Student: What is the target, and where does the binder sit on it?

Tutor: It is an RES domain-containing protein from Verrucomicrobiota, possibly just one domain of it. The binder, a nanobody, sits on a site where helices, strands and loops meet. The structures are modelled, so read every effect on binding as a prediction, not a measurement.

Student: I number each chain sequentially, without an antibody scheme.

The target is: MISAWRIVQSHWAERAFDGEGARLYGGRWNPVGSPVVYLADTRALAALETLVHAEGSLRHVRYVRYEVSFAKQLVETADLSGVAEVMKGCMVSPRTQAVGTAWLARGSQPVLEVRSAIIPEEPNYLLNPRHPRFDRIKIGKAEPFAFDPRLK

The starting nanobody, our first parent, is: QVQLQESGGGLVQAGGSLRLSCAASGTIFSDNVMGWYRQAPGKEREFVAAIRSDGITIYADSVKGRFTISRDNAKNTVYLQMNSLKPEDTAVYYCAVFRRVSSFGLVEAYWGQGTQVTVSS

Computed backbone of the complex, before any changes:
């Protein structure tokens, strides 16, 4: 069993797993148009991923955190050869998006293991919410989460 | 702090057309997405269409070829032209504005009050 983590603002909790943000904006690993849900390997990595794009008054925004659990056999490991250089930093590359495009097209597994662009030694996971086996993924209850008030 | 005002809903015969409008006011981020969702009685709210500030459009499969989304960035207004309407399109249509929050595909969403669209057979 693998545990992974997702943090969303509290008012978004009912839609935390519909993948609409990735559909609307694309993500590092998916192009615009397809719903995809992003998870981090640890609670700390999930918090860091949230902070990288959160500005202003973090202590005034309320979050919830989810534990997401799935069997290893539901996970496809991404082939990251040829994208190691471009997957770091803040710029999104068509080459890393092509990895997610191929995974969605194969449809073989509901989960894709990729790497964090922030902490490249650590994995992140993508969920395909339209996969036939998505119902085998355990989504825990929403737990209140707030950033430490010393963060500015 | 985004306020949304929808207009253009109403009653129409099957095969007819309607045009929805939604004006956004307040703090509007330059990298926003405007869109439309709908909710029929007893069903969950579902995605209809979205348009990014750079003009890229996204459509649900059920509306492709019948609906056209457009926006006026100077007015922060999104439009949904709905043609060839079917009774299945009957729903409350909600305008939405989204702002990206993180690289994890998280978005902040602001919703309008909704406008009723009714398609009679």
């Amino acid at each position: 069993m693998i545990s992974a983590w997702r943090i969303v603002q509290s008012h978004w909790a009912e839609r935390a797993f519909d993948g609409e943000g990735a559909r609307l904006y694309g993500g590092r690993w998916n192009p615009v148009g397809s719903p995809v849900v992003y998870l981090a390997d640890t609670r700390a990595l999930a918090a860091l991923e949230t902070l990288v794009h959160a500005e202003g008054s973090l202590r005034h925004v309320r979050y919830v955190r989810y534990e997401v659990s799935f069997a290893k056999q539901l996970v496809e490991t991404a082939d990251l050869s040829g994208v190691a250089e471009v997957m770091k930093g803040c710029m999104v590359s068509p080459r890393t998006q092509a990895v997610g495009t191929a995974w969605l097209a194969r449809g073989s597994q509901p989960v894709l293991e990729v790497r964090s662009a922030i902490i490249p030694e650590e994995p992140n996971y993508l969920l395909n919410p339209r996969h036939p086996r998505f119902d085998r993924i355990k989504i825990g209850k929403a737990e209140p989460f707030a950033f430490d008030p010393r963060l500015k | 702090q985004v306020q949304l005002q929808e207009s253009g809903g109403g009653l129409v015969q099957a095969g007819g057309s309607l045009r929805l409008s939604c004006a956004a006011s307040g703090t509007i981020f330059s990298d926003n997405v405007m869109g439309w969702y709908r909710q029929a009685p007893g069903k969950e709210r579902e995605f209809v269409a979205a348009i990014r500030s750079d003009g890229i459009t996204i459509y649900a499969d059920s509306v492709k070829g019948r609906f056209t989304i457009s926006r006026d960035n100077a007015k922060n207004t999104v439009y949904l032209q709905m043609n060839s309407l079917k009774p299945e399109d009957t729903a409350v249509y909600y305008c939405a504005v989204f702002r990206r929050v993180s690289s994890f595909g998280l978005v902040e969403a602001y919703w309008g009050q909704g406008t009723q669209v009714t398609v009679s057979s």

What happens with the binder changes V107S and E108R?

Tutor: Both lie in CDR3. Val107 rests against the target's Gly21 and Tyr25, while Glu108 has no steady partner. The pair is predicted to destabilize the complex greatly. No reliable pose emerges, so the loss of valine's nonpolar packing is only a possible cause. The parent stays.

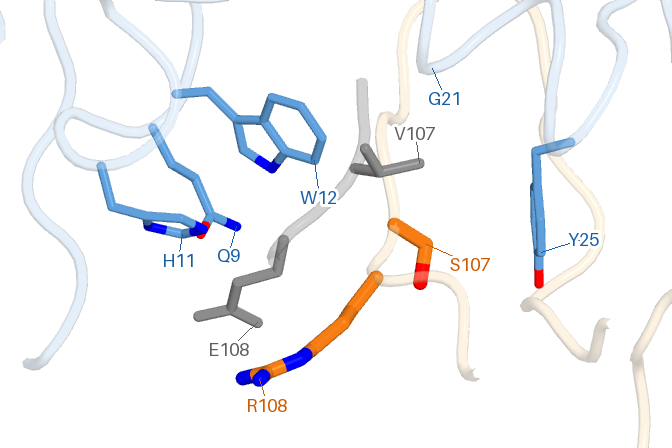
V107S and E108R near target Gln9, Trp12, Gly21 and Tyr25, with old side chains gray, new ones orange and target residues blue. Throughout, dashed lines are the polar contacts of just the one model drawn; a bond that most other predictions lack is treated as absent in the text.

Student: What about R100L with L106D?

Tutor: In CDR3, Arg100 lies against the target's Tyr25 and hydrogen-bonds to its backbone, and Leu106 touches target Val8. The modelled interface improves, making this the parent. Leu100 packs against Tyr25, bonds to it through its own backbone and also reaches target His53, while Asp106 keeps the Val8 contact. Leucine may suit the space between those two rings, though neither change is tested alone here.

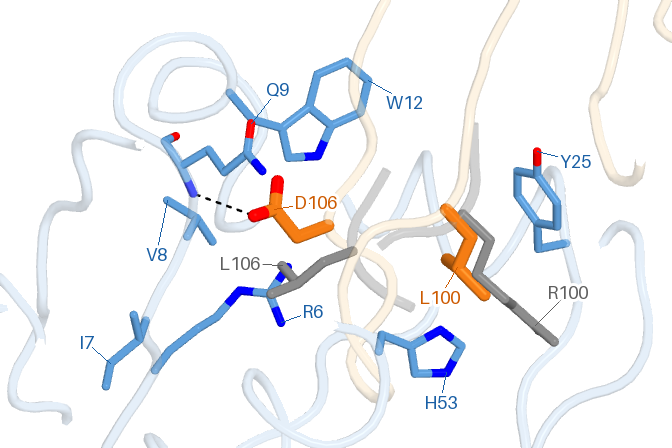
R100L and L106D with target Val8, Gln9, Tyr25 and His53.

Student: And F104M, G105M and A109E?

Tutor: In CDR3, Phe104 contacts the target's Tyr38, Leu39, Ala40, Glu49 and Asn124, and its backbone bonds to Arg6. Gly105 only grazes the target, and Ala109 touches target Trp12. This variant is predicted to stabilize the complex and becomes the parent. Met104 keeps those partners except Asn124, and Glu109 stays on Trp12. Met105 now covers target Gly21, Ala22, Gly27 and Tyr38, plausibly filling space that glycine leaves empty, but the result belongs to all three changes.

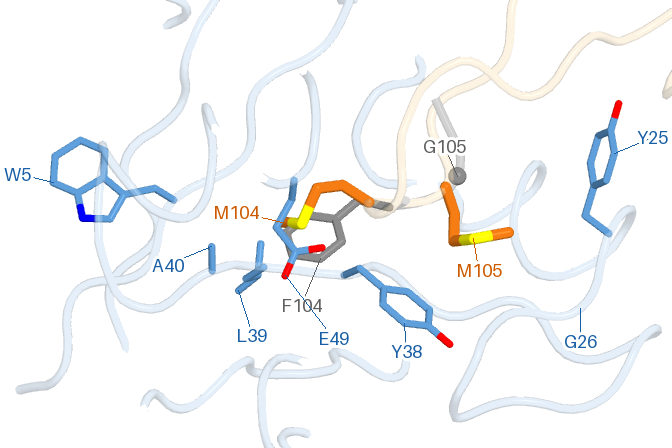
F104M and G105M with target Tyr25, Tyr38, Leu39, Ala40 and Glu49.

Student: How do A50T and E108T fare?

Tutor: Ala50 in CDR2 brushes the target's Leu24, and Glu108 now leans on target Trp12. The modelled interface deteriorates sharply. Neither threonine finds a steady partner, binder Val33 and Ile58 lose Leu24, and binder Phe98 loses its backbone bond to target Tyr25. A branched residue at 50 may disturb its neighbours, or the lost Trp12 contact may matter.

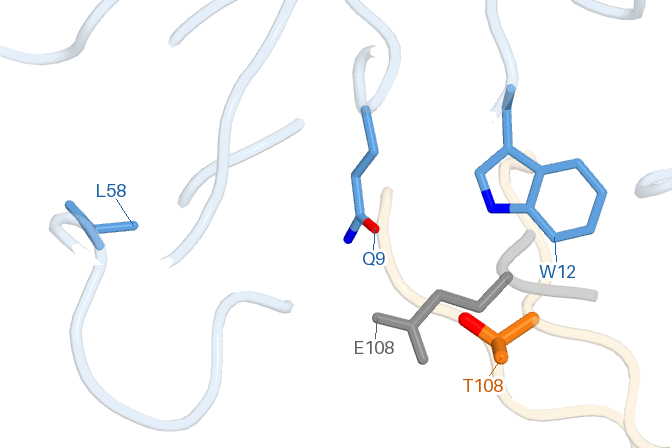
E108T with target Gln9 and Trp12.

Student: What do D31S, F98W and M105K do?

Tutor: Asp31 in CDR1 and Phe98 in CDR3 bond through their backbones to the target's Tyr25. Phe98 also touches target Leu24, and Met105 has the packing just described. Together the changes are predicted to destabilize the complex strongly. Ser31 and Trp98 preserve the old contacts, and Lys105 loses only target Gly27, so the contacts explain little. Burying lysine's charge is one possible cost.

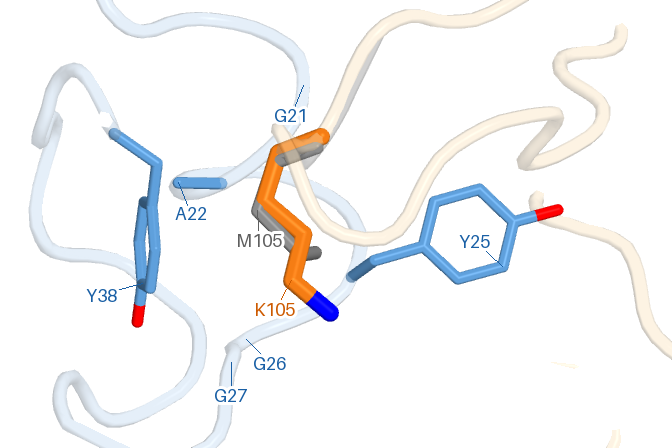
M105K with target Gly21, Ala22, Gly27 and Tyr38.

Student: What about M104F with E108D?

Tutor: Met104 sits against the target's Tyr38, Leu39, Ala40 and Glu49, with a backbone bond to Arg6, and Glu108 touches target Trp12. The modelled interface deteriorates, so the parent stays. Phe104 regains target Asn124 but lacks the Arg6 bond, and the shorter Asp108 hardly reaches Trp12. These losses may outweigh gains such as a salt bridge from binder Asp106 to Arg6.

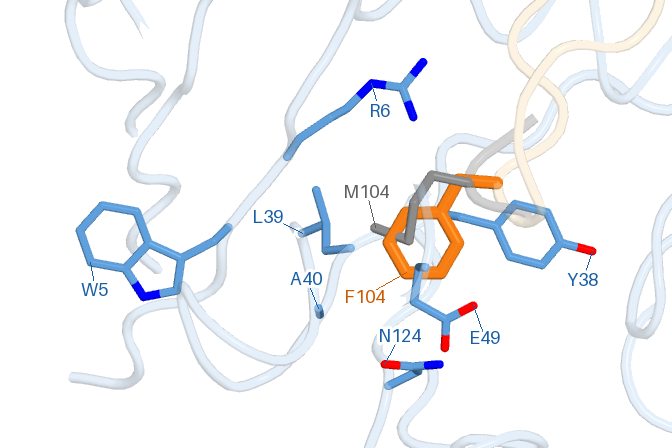
M104F with target Arg6, Tyr38, Leu39, Glu49 and Asn124.

Student: And V33A with E109D?

Tutor: Val33 in CDR1 nestles against the target's Leu24 and Tyr25, and Glu109 against target Trp12. A large destabilization is predicted, and the binder cannot be placed with confidence. Both side chains shrink, so either might fall short of its partners.

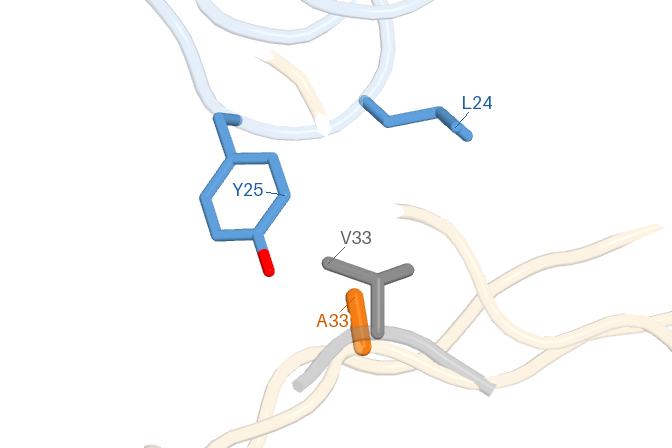
V33A, laid onto the parent's pose, with target Leu24 and Tyr25.

Student: What does L100S do alone?

Tutor: Leu100 touches the target's Tyr25 and His53. With serine, the modelled interface deteriorates greatly. Ser100 retains both the packing and the backbone bond with Tyr25 but loses His53, suggesting that this position needs enough nonpolar reach to meet both rings.

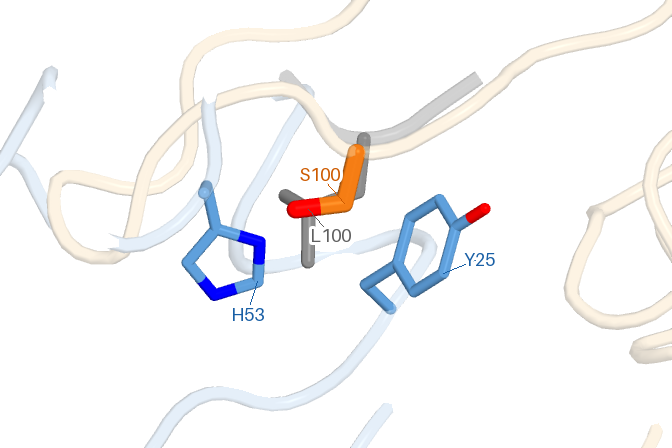
L100S with target Tyr25 and His53.

Student: How about F98I, V101R and V107I?

Tutor: In CDR3, Phe98 contacts target Leu24 and Tyr25, Val101 target Gln9, and Val107 target Gly21 and Tyr25. This set is predicted to destabilize the complex severely. Ile98 keeps its partners, but Arg101 only skims the surface and Ile107 shifts to target Glu20. Larger residues may fit poorly where the valines sit, though no single change can be blamed.

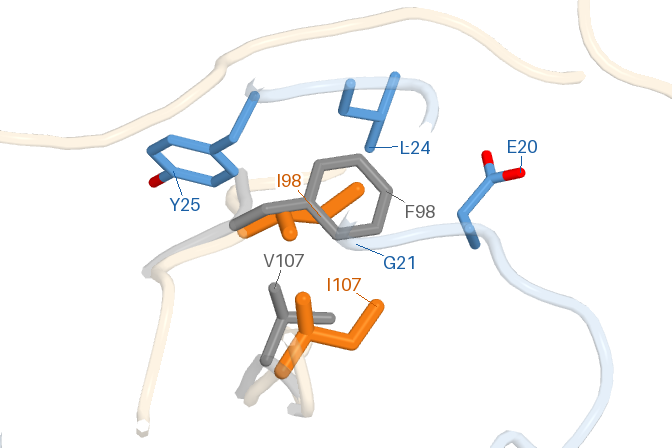
V107I and F98I with target Glu20, Gly21, Leu24 and Tyr25.

Student: What comes of R52W and M104I?

Tutor: Arg52 in CDR2 hydrogen-bonds to the backbone of target Tyr25, and Met104 lies along the target strand carrying Tyr38. The modelled interface deteriorates badly, leaving no trustworthy pose. Tryptophan may be unable to replace arginine's bond, or branched isoleucine may fit worse than flexible methionine.

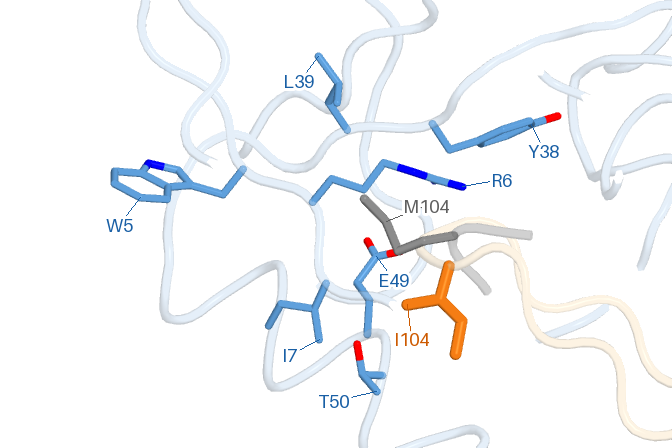
M104I with target Arg6, Ile7, Tyr38, Leu39 and Glu49.

Student: And M105G by itself?

Tutor: Met105 covers the target's Gly21, Ala22, Gly27 and Tyr38. Reverting it is predicted to destabilize the complex greatly. Gly105 just brushes Gly21 and Ala22. This isolates the methionine's value, which probably comes from filling the room beside those small target residues.

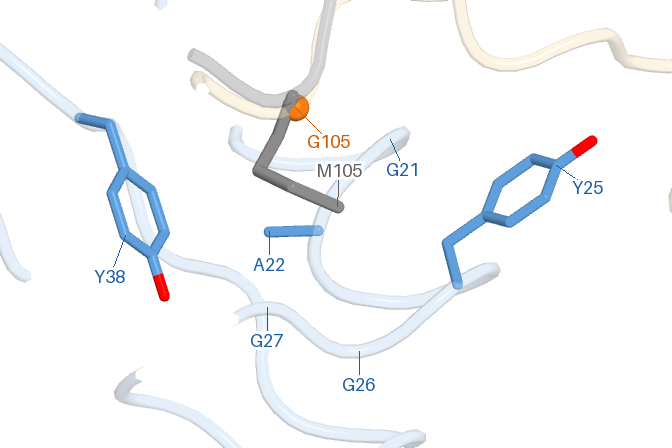
M105G with target Gly21, Ala22, Gly27 and Tyr38.

Student: What about I58L?

Tutor: Ile58 in CDR2 touches the target's Leu24 and Val32. The modelled interface improves, and this variant becomes the parent. Leu58 keeps Val32 and trades Leu24 for target Arg23 and Gly33, while binder Arg52 gains packing against target Tyr25. Moving the branch farther from the backbone seems to suit this surface.

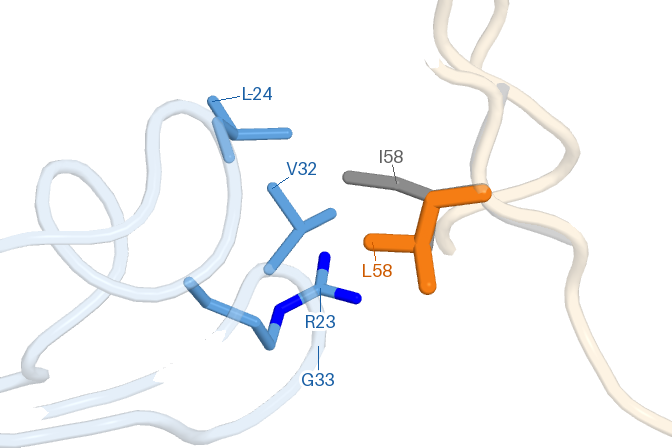
I58L with target Arg23, Leu24, Val32 and Gly33.

Student: How do V101H, S102Y and E108T fare?

Tutor: Val101 touches target Gln9, and Ser102 lightly meets target Glu49, Thr50 and His53. Glu108 hydrogen-bonds to Gln9 and rests on target Trp12. The trio is predicted to destabilize the complex heavily, with no dependable pose. The new rings might crowd CDR3, and threonine may lack glutamate's reach.

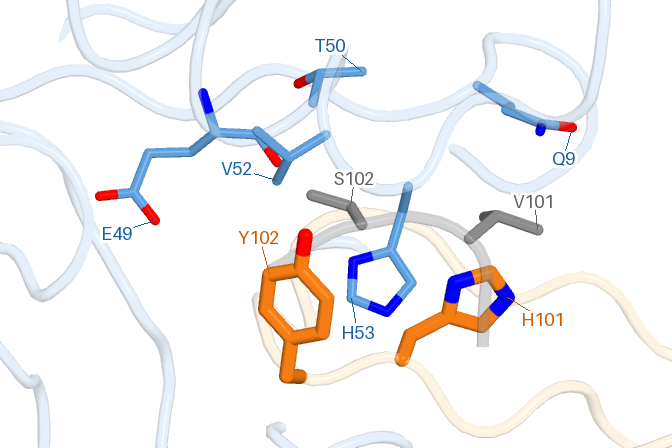
S102Y and V101H, laid onto the parent's pose, with target Gln9, Glu49, Thr50 and His53.

Student: And R52G with M105G?

Tutor: Arg52 packs against and bonds to target Tyr25, while Met105 spans target Gly21, Ala22, Gly27 and Tyr38. Here the modelled interface deteriorates steeply. Gly52 has no steady contact and Gly105 very little. Since M105G alone is already very costly in the previous parent, arginine's share remains unclear.

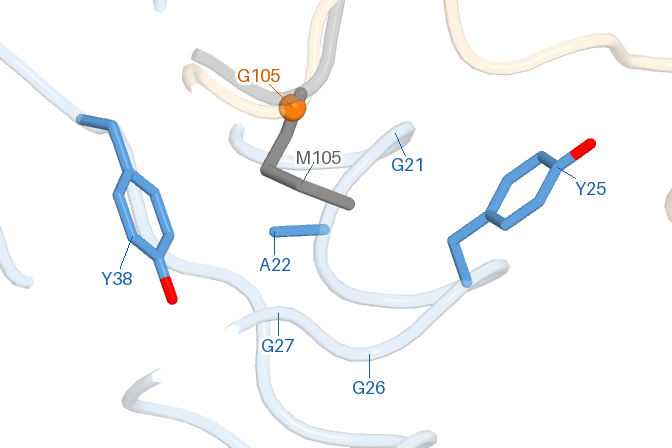
M105G with target Gly21, Ala22, Tyr25 and Tyr38.

Student: What does L100I do?

Tutor: Leu100 meets the target's Tyr25 and His53, with a backbone bond to Tyr25. The change is predicted to destabilize the complex. Ile100 still touches Tyr25 but loses His53, and the backbone bonds to Tyr25 from binder positions 31, 98 and 100 disappear. Shape evidently matters as well as greasiness: among arginine, serine, isoleucine and leucine, only leucine packs against both rings.

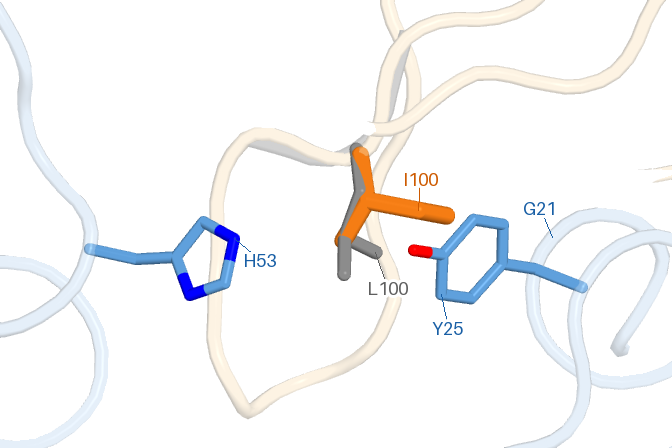
L100I with target Gly21, Tyr25 and His53.

Student: Which design is best overall?

Tutor: The I58L variant, which also carries R100L, F104M, G105M, L106D and A109E. Its modelled interface is confident and greatly improved over the start.

Its sequence is: QVQLQESGGGLVQAGGSLRLSCAASGTIFSDNVMGWYRQAPGKEREFVAAIRSDGITLYADSVKGRFTISRDNAKNTVYLQMNSLKPEDTAVYYCAVFRLVSSMMDVEEYWGQGTQVTVSS

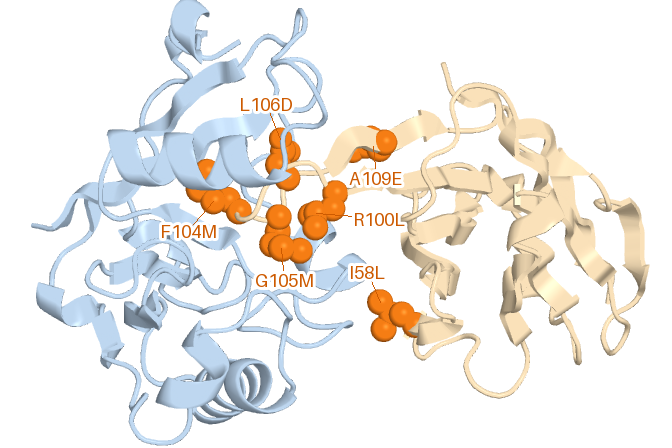
The whole final complex, with the target pale blue, the binder pale orange and side chains that differ from the start as orange spheres.

Student: So what does this target want from a binder?

Tutor: The predictions favor surrounding the target's Leu24 and Tyr25 with nonpolar packing from binder Val33, Phe98 and Val107, plus hydrogen bonds from binder Arg52 and the backbone at 31, 98 and 100. Single changes give the clearest evidence: leucine at 100 to span target Tyr25 and His53, methionine at 105 to fill the space by target Gly21 and Tyr38, and leucine at 58 against target Arg23 and Val32.

Less directly, they favor flexible methionine at binder position 104, compact valine at 101, and glutamates at 108 and 109, which lie on target Trp12 and reach target Gln9 and Arg15 respectively. They argue against shrinking 100 or 105 and against branching near the backbone at 100. Charge at 105, bulk at 101 and 102, and shorter side chains at 33, 108 or 109 also look unfavorable, though that evidence comes only from combined changes.